# Fitting a minibinder to a mixed aromatic and charged surface

Aromatic and aliphatic side chains sit among arginines, histidines and carboxylates at this site, so a binder has to cover greasy surface without stranding charges. The target was a Rhizopus microsporus protein containing a release factor glutamine methyltransferase N-terminal domain, and the binder was a helical, 91-residue minibinder. All structures and binding outcomes were computed, not measured.

Target sequence: MNQSRWIQRLLVACDGDYNLASRHLFWLKEKVIEDSRGKRISVRNNPLTSREEKHLEDLIEQRVSDHKPLQYILGRIDNLHFGFFY

Starting binder: MEKEEIKKVKKEIRSLIDAVDNSKYKDRDVEIALYAASFYLSEAEKKYDEKKMKIALRYLELAEKRVKDKEHKKEIEEKMKVLKKIYKENN

The two are predicted to dock like this:
Amino acid sequence: MNQSRWIQRLLVACDGDYNLASRHLFWLKEKVIEDSRGKRISVRNNPLTSREEKHLEDLIEQRVSDHKPLQYILGRIDNLHFGFFY
Amino acid sequence: MEKEEIKKVKKEIRSLIDAVDNSKYKDRDVEIALYAASFYLSEAEKKYDEKKMKIALRYLELAEKRVKDKEHKKEIEEKMKVLKKIYKENN
Repeated sequence: MNQSRWIQRLLVACDGDYNLASRHLFWLKEKVIEDSRGKRISVRNNPLTSREEKHLEDLIEQRVSDHKPLQYILGRIDNLHFGFFY
Repeated sequence: MEKEEIKKVKKEIRSLIDAVDNSKYKDRDVEIALYAASFYLSEAEKKYDEKKMKIALRYLELAEKRVKDKEHKKEIEEKMKVLKKIYKENN
């Protein structure tokens, strides 16, 4: 239900690229789940709580309204100007 | 010209994100690194920026070092060579 609305919002930051917007949403959901549940769990068939949805919507607005790069929102790449992964 | 070459490399990197995601060596960190590179190339495409090109190259290096699929690794290396040539020609 909210899936379509979130993708439509993310399309603004993705120059209308549906696949990229869907990928943004997938990674942001992983981030939200990881932050709230303490570990990475598959987003497929793992619905968000209402609190998690509000967190997701905040991240979407950081990307769309605040123009924050996705890798900074996800946080892993922000620690590595030269792109280290953990 | 240079903007068109950067735009072409950017599009090829975005296609590679999908290829990695659909492979048996799917790796979120490789995909995010490829995305970050494409993001900075999109910025350099609009107005050439030496700093943005260097950042993009660093993310590609990170993806190249981490990716397990040898064909994907080779594709990343090819894109890095193209961008390094553009970088040398502008500096």

Each mutant was compared with the baseline, the best design up to that point. Edits always refer to the binder.

## I32D

I32D made a far poorer predicted binder. Ile32, on the binder's second helix, had rested against target Trp27, Leu74 and Ile77, whereas the aspartate mutant could not be placed reliably. Burying a carboxylate among those side chains probably cost too much desolvation.

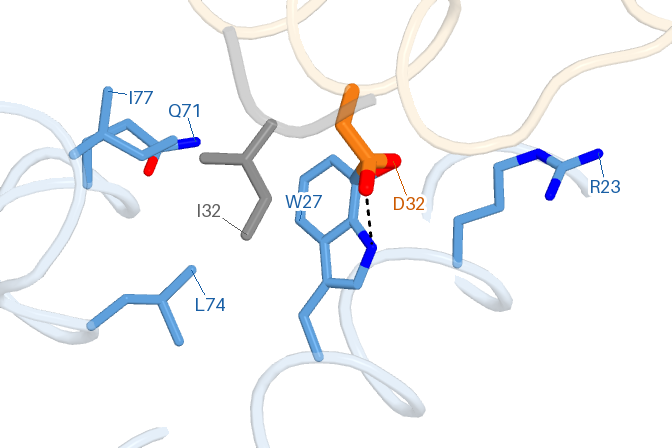
I32D beside target Trp27, Leu74 and Ile77, with the old side chain gray, the new one orange and target residues blue. Throughout, dashed lines are the polar contacts of just the one model drawn; the discussion ignores those that don't recur across predictions.

## A36D

A36D underperformed in silico. Binder Ala36, a turn further along, had sat against target Gln71. With aspartate the binding mode became uncertain, perhaps because there was little room for a larger, charged group.

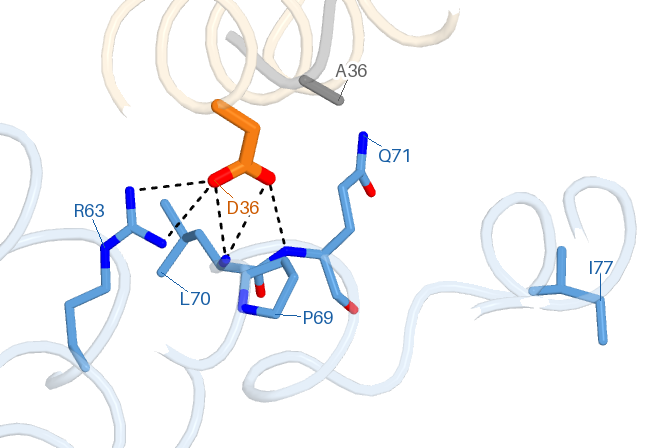
A36D near target Pro69, Leu70 and Gln71.

## A36M

A36M was predicted to diminish binding sharply. Again, alanine's contact with target Gln71 gave way to an unreliable model. Since charged and nonpolar replacements both lost ground, size was the likelier constraint.

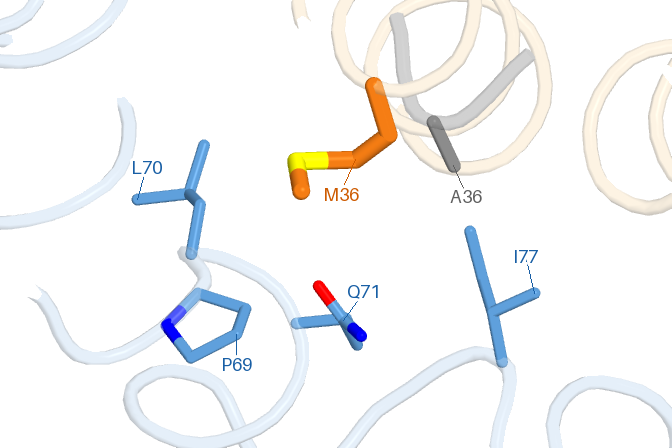
A36M near target Leu70, Gln71 and Ile77.

## L62I

With L62I, predicted binding was essentially unchanged. Leu62, on the binder's third helix, had touched target Phe82 and Phe84, while isoleucine only grazed Leu80. Binder Tyr40 also lost its hydrogen bond to target Tyr72, so these contacts seemed dispensable.

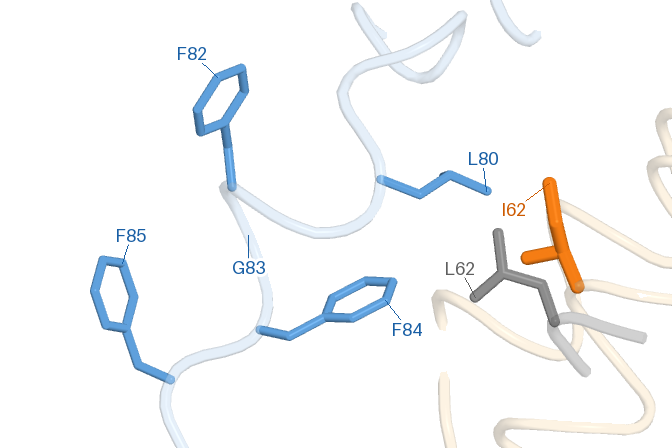
L62I near target Leu80, Phe82 and Phe84.

## R28N + L62R

R28N + L62R gave a poorer predicted binder. On the second helix, Asn28 stayed against target Trp27 but reduced a salt bridge with Glu30 to a hydrogen bond. Arg62 traded the target's phenylalanines for a hydrogen bond to its Arg76 backbone. The binder shifted and Ile32 lost target Ile77, though neither edit could be blamed individually.

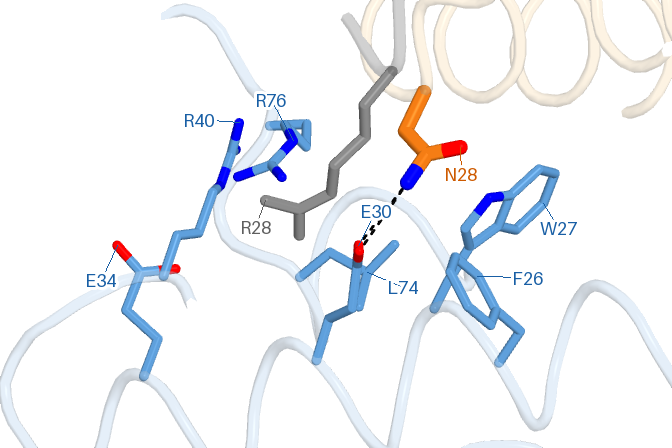
R28N near target Trp27, Glu30 and Arg40.

## R28E + E31Q

R28E + E31Q outperformed in silico and became the baseline. Binder Arg28 had paired with target Glu30 but lay close to Arg40 and Arg76. Glu28 formed salt bridges with both arginines, plausibly outweighing its repulsion from Glu30. Gln31 gave up a salt bridge to target Arg23 while staying against Trp27. The charge reversal was the more obvious explanation, but it was not tested alone.

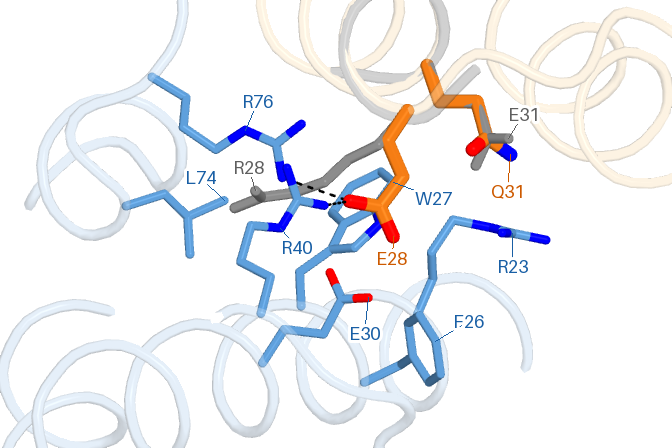
R28E + E31Q among target Arg23, Trp27, Glu30, Arg40 and Arg76.

## Y35D

Y35D was predicted to boost binding and was carried forward. Tyr35, midway along the binder's second helix, had contacted target Leu20, His24, Trp27 and Leu70, hydrogen bonding to His24 and Arg63. Asp35 kept only Trp27 and the hydrogen-bonded His24, while binder Leu62 gained target Leu80. The contacts did not readily explain the gain, although a small acid may have suited this basic neighbourhood.

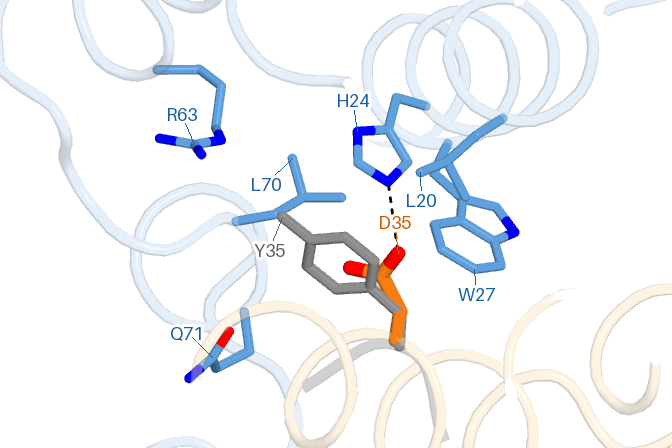
Y35D near target His24, Trp27 and Arg63.

## D18N + Q31L + I55V

Predicted binding was greatly reduced by D18N + Q31L + I55V. On the first helix, Asp18 had hydrogen bonded to target Asn19 and formed a salt bridge with Arg23; Asn18 merely brushed Asn19. Leu31 still met target Trp27, and Val55, on the third helix, newly reached Phe82. Lost polar pairing may have mattered, but the edits were not separated.

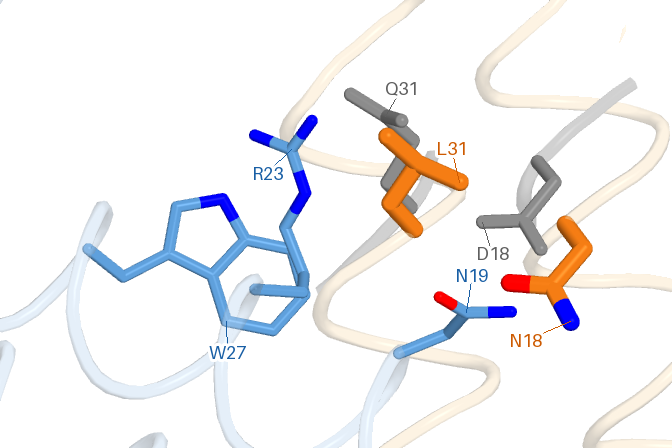
D18N + Q31L near target Asn19, Arg23 and Trp27.

## E50A + R58K

E50A + R58K performed about as well in silico as the baseline and was not kept. Neither third-helix position had a lasting target contact before or after.

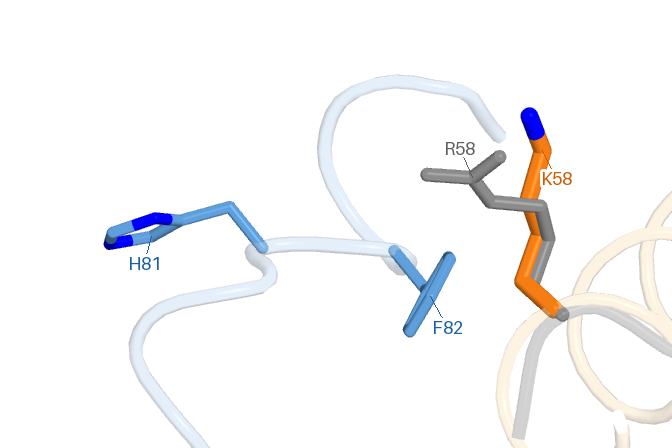
R58K near target His81 and Phe82.

## I32Y + R58E

I32Y + R58E was a much poorer predicted binder. Tyr32 retained isoleucine's contacts with target Trp27, Gln71, Leu74 and Arg76 but lost Ile77, and binder Glu28 no longer nestled against Trp27 and Arg76. Position 58 stayed clear of the target, so suspicion fell on the bulky ring.

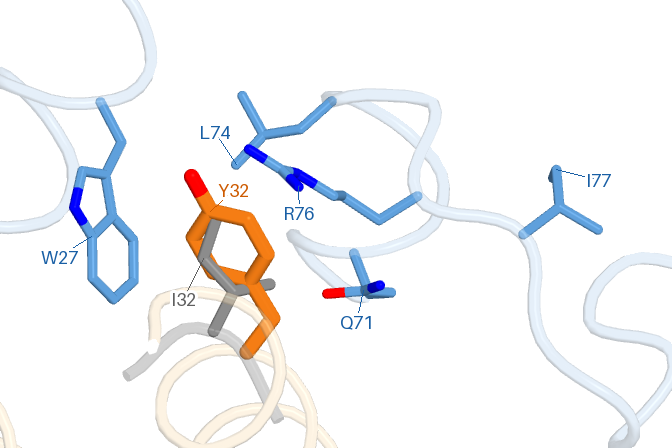
I32Y among target Trp27, Gln71, Leu74, Arg76 and Ile77.

## K51Y

K51Y left predicted binding about level and was not adopted. Lys51, on the third helix, had no persistent partner, whereas tyrosine reached target Phe85. An extra aromatic contact near the target's C terminus apparently added little.

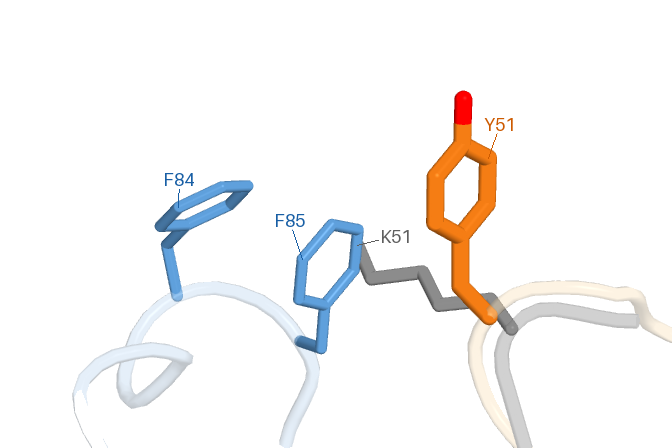
K51Y near target Phe84 and Phe85.

## R58S + Y59R

R58S + Y59R was predicted to diminish binding. Position 58 again made no stable contact. Arg59 preserved tyrosine's hydrogen bond to target Gln71 and added one to Tyr72, but lost Ile77, as did binder Asp29 and Ile32. The new polar contact probably could not repay the uncovering of Ile77.

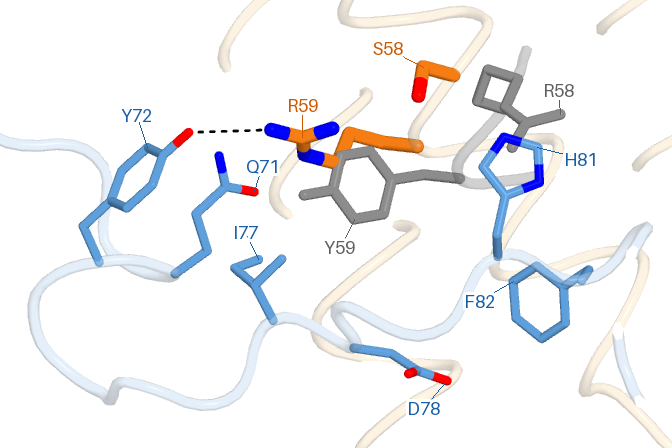
R58S + Y59R near target Gln71, Tyr72 and Ile77.

## R14Y + E43D + R58K

Predicted binding was improved by R14Y + E43D + R58K, which became the baseline. On the first helix, Tyr14 replaced a salt bridge to target Asp15 with a hydrogen bond, kept Leu20 and added Asp17. Asp43, on the second helix, gained a hydrogen bond to target His67, and binder Phe39 reached His67 and Lys68, although binder Asp18 lost its bonds to Asn19 and Arg23. Lys58 remained unengaged, so the other two edits were the likelier contributors.

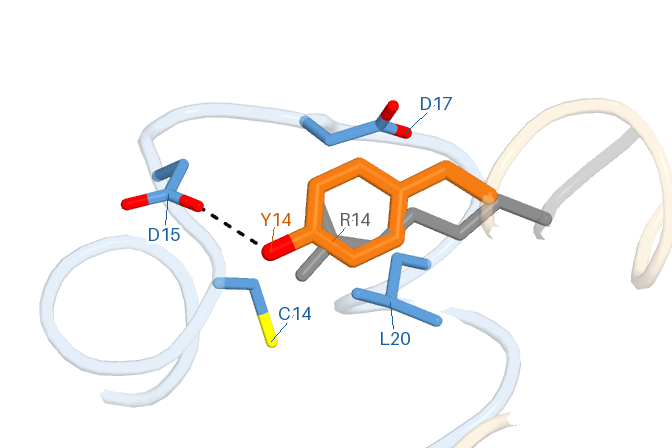
R14Y beside target Asp15, Asp17 and Leu20.

## D29N + F39D

D29N + F39D underperformed in silico. On the second helix, Asn29 turned a salt bridge with target Arg76 into a hydrogen bond and lost Ile77. Phe39 had lain across target Arg63, His67, Lys68 and Pro69; Asp39 made only a salt bridge to Arg63. The hydrogen bonds from binder Tyr14 and Asp43 also disappeared. Either edit could have been responsible.

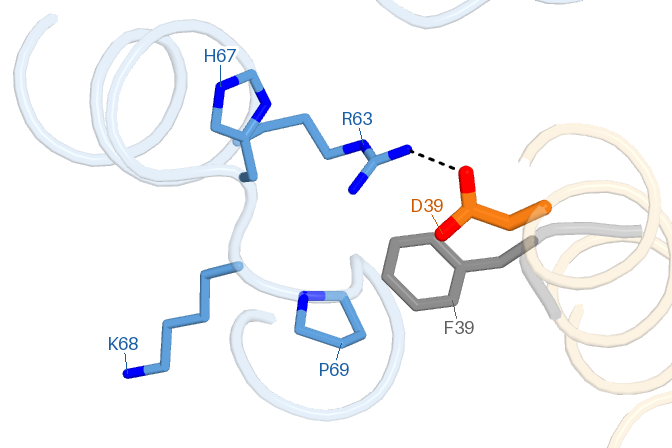
F39D near target Arg63, His67, Lys68 and Pro69.

## I32Y

I32Y alone greatly reduced predicted binding. Tyrosine kept most of isoleucine's neighbours and added a hydrogen bond to target Arg76, but lost Gln71. Binder Glu28 and Asp29 both lost their salt bridges to Arg76, suggesting that the ring disturbed the surrounding charge network.

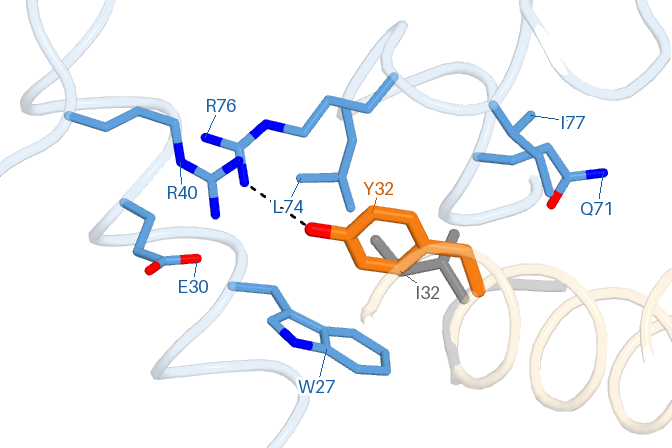
I32Y near target Trp27, Arg76 and Ile77.

## K10R + D29F + F39Y

K10R + D29F + F39Y produced a far poorer predicted binder. Arg10, on the first helix, preserved lysine's salt bridge to target Asp15. Phe29 kept target Ile77 but could not pair with Arg76. Tyr39 retained target Arg63 and Pro69 and hydrogen bonded to the His67 backbone, but lost Lys68, while binder Ala36 and Asp43 lost their partners. Both mutants lacking Asp29 fared worse, though neither isolated it.

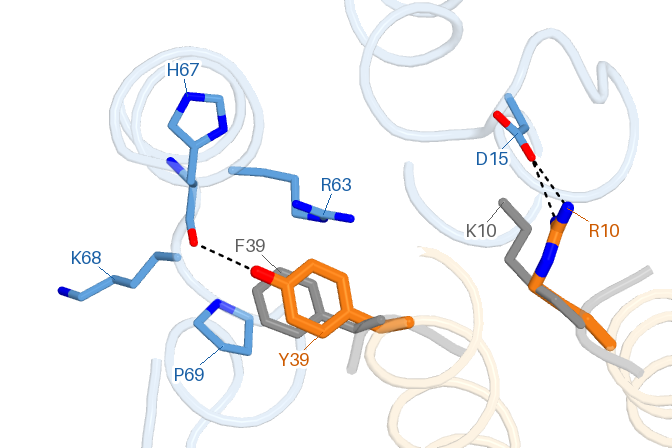
F39Y near target Arg63, His67 and Pro69, and K10R near Asp15.

## What the target wants

The best design carried R14Y + R28E + E31Q + Y35D + E43D + R58K. It was a far better predicted binder than the start, with a confidently modelled interface.

Final binder: MEKEEIKKVKKEIYSLIDAVDNSKYKDEDVQIALDAASFYLSDAEKKYDEKKMKIALKYLELAEKRVKDKEHKKEIEEKMKVLKKIYKENN

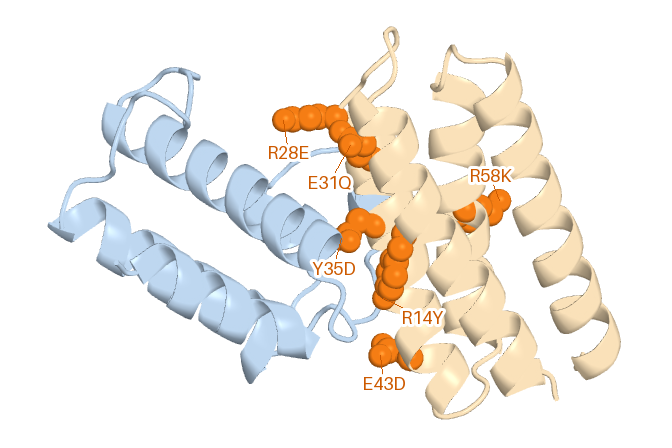
The final complex, with the target pale blue, the binder pale orange and side chains that differ from the start as orange spheres.

The predictions favored an interface carried by the binder's second helix. The clearest preferences were a compact hydrophobe, Ile32, against target Trp27, Leu74 and Ile77, a tiny Ala36 against Gln71, and aspartate over tyrosine at 35, beside His24.

Combined edits suggested, less firmly, acids at binder positions 28 and 29 facing the target's Arg40 and Arg76, Phe39 over Pro69, and Tyr59 covering Ile77. Binder Tyr14 near target Asp15 and Asp43 near His67 arrived together in a favorable mutant.

The predictions argued against an acid or aromatic ring at 32, a larger side chain at 36, and changes that broke the salt bridges to target Arg76. Contacts with the target's C-terminal phenylalanines appeared to offer little.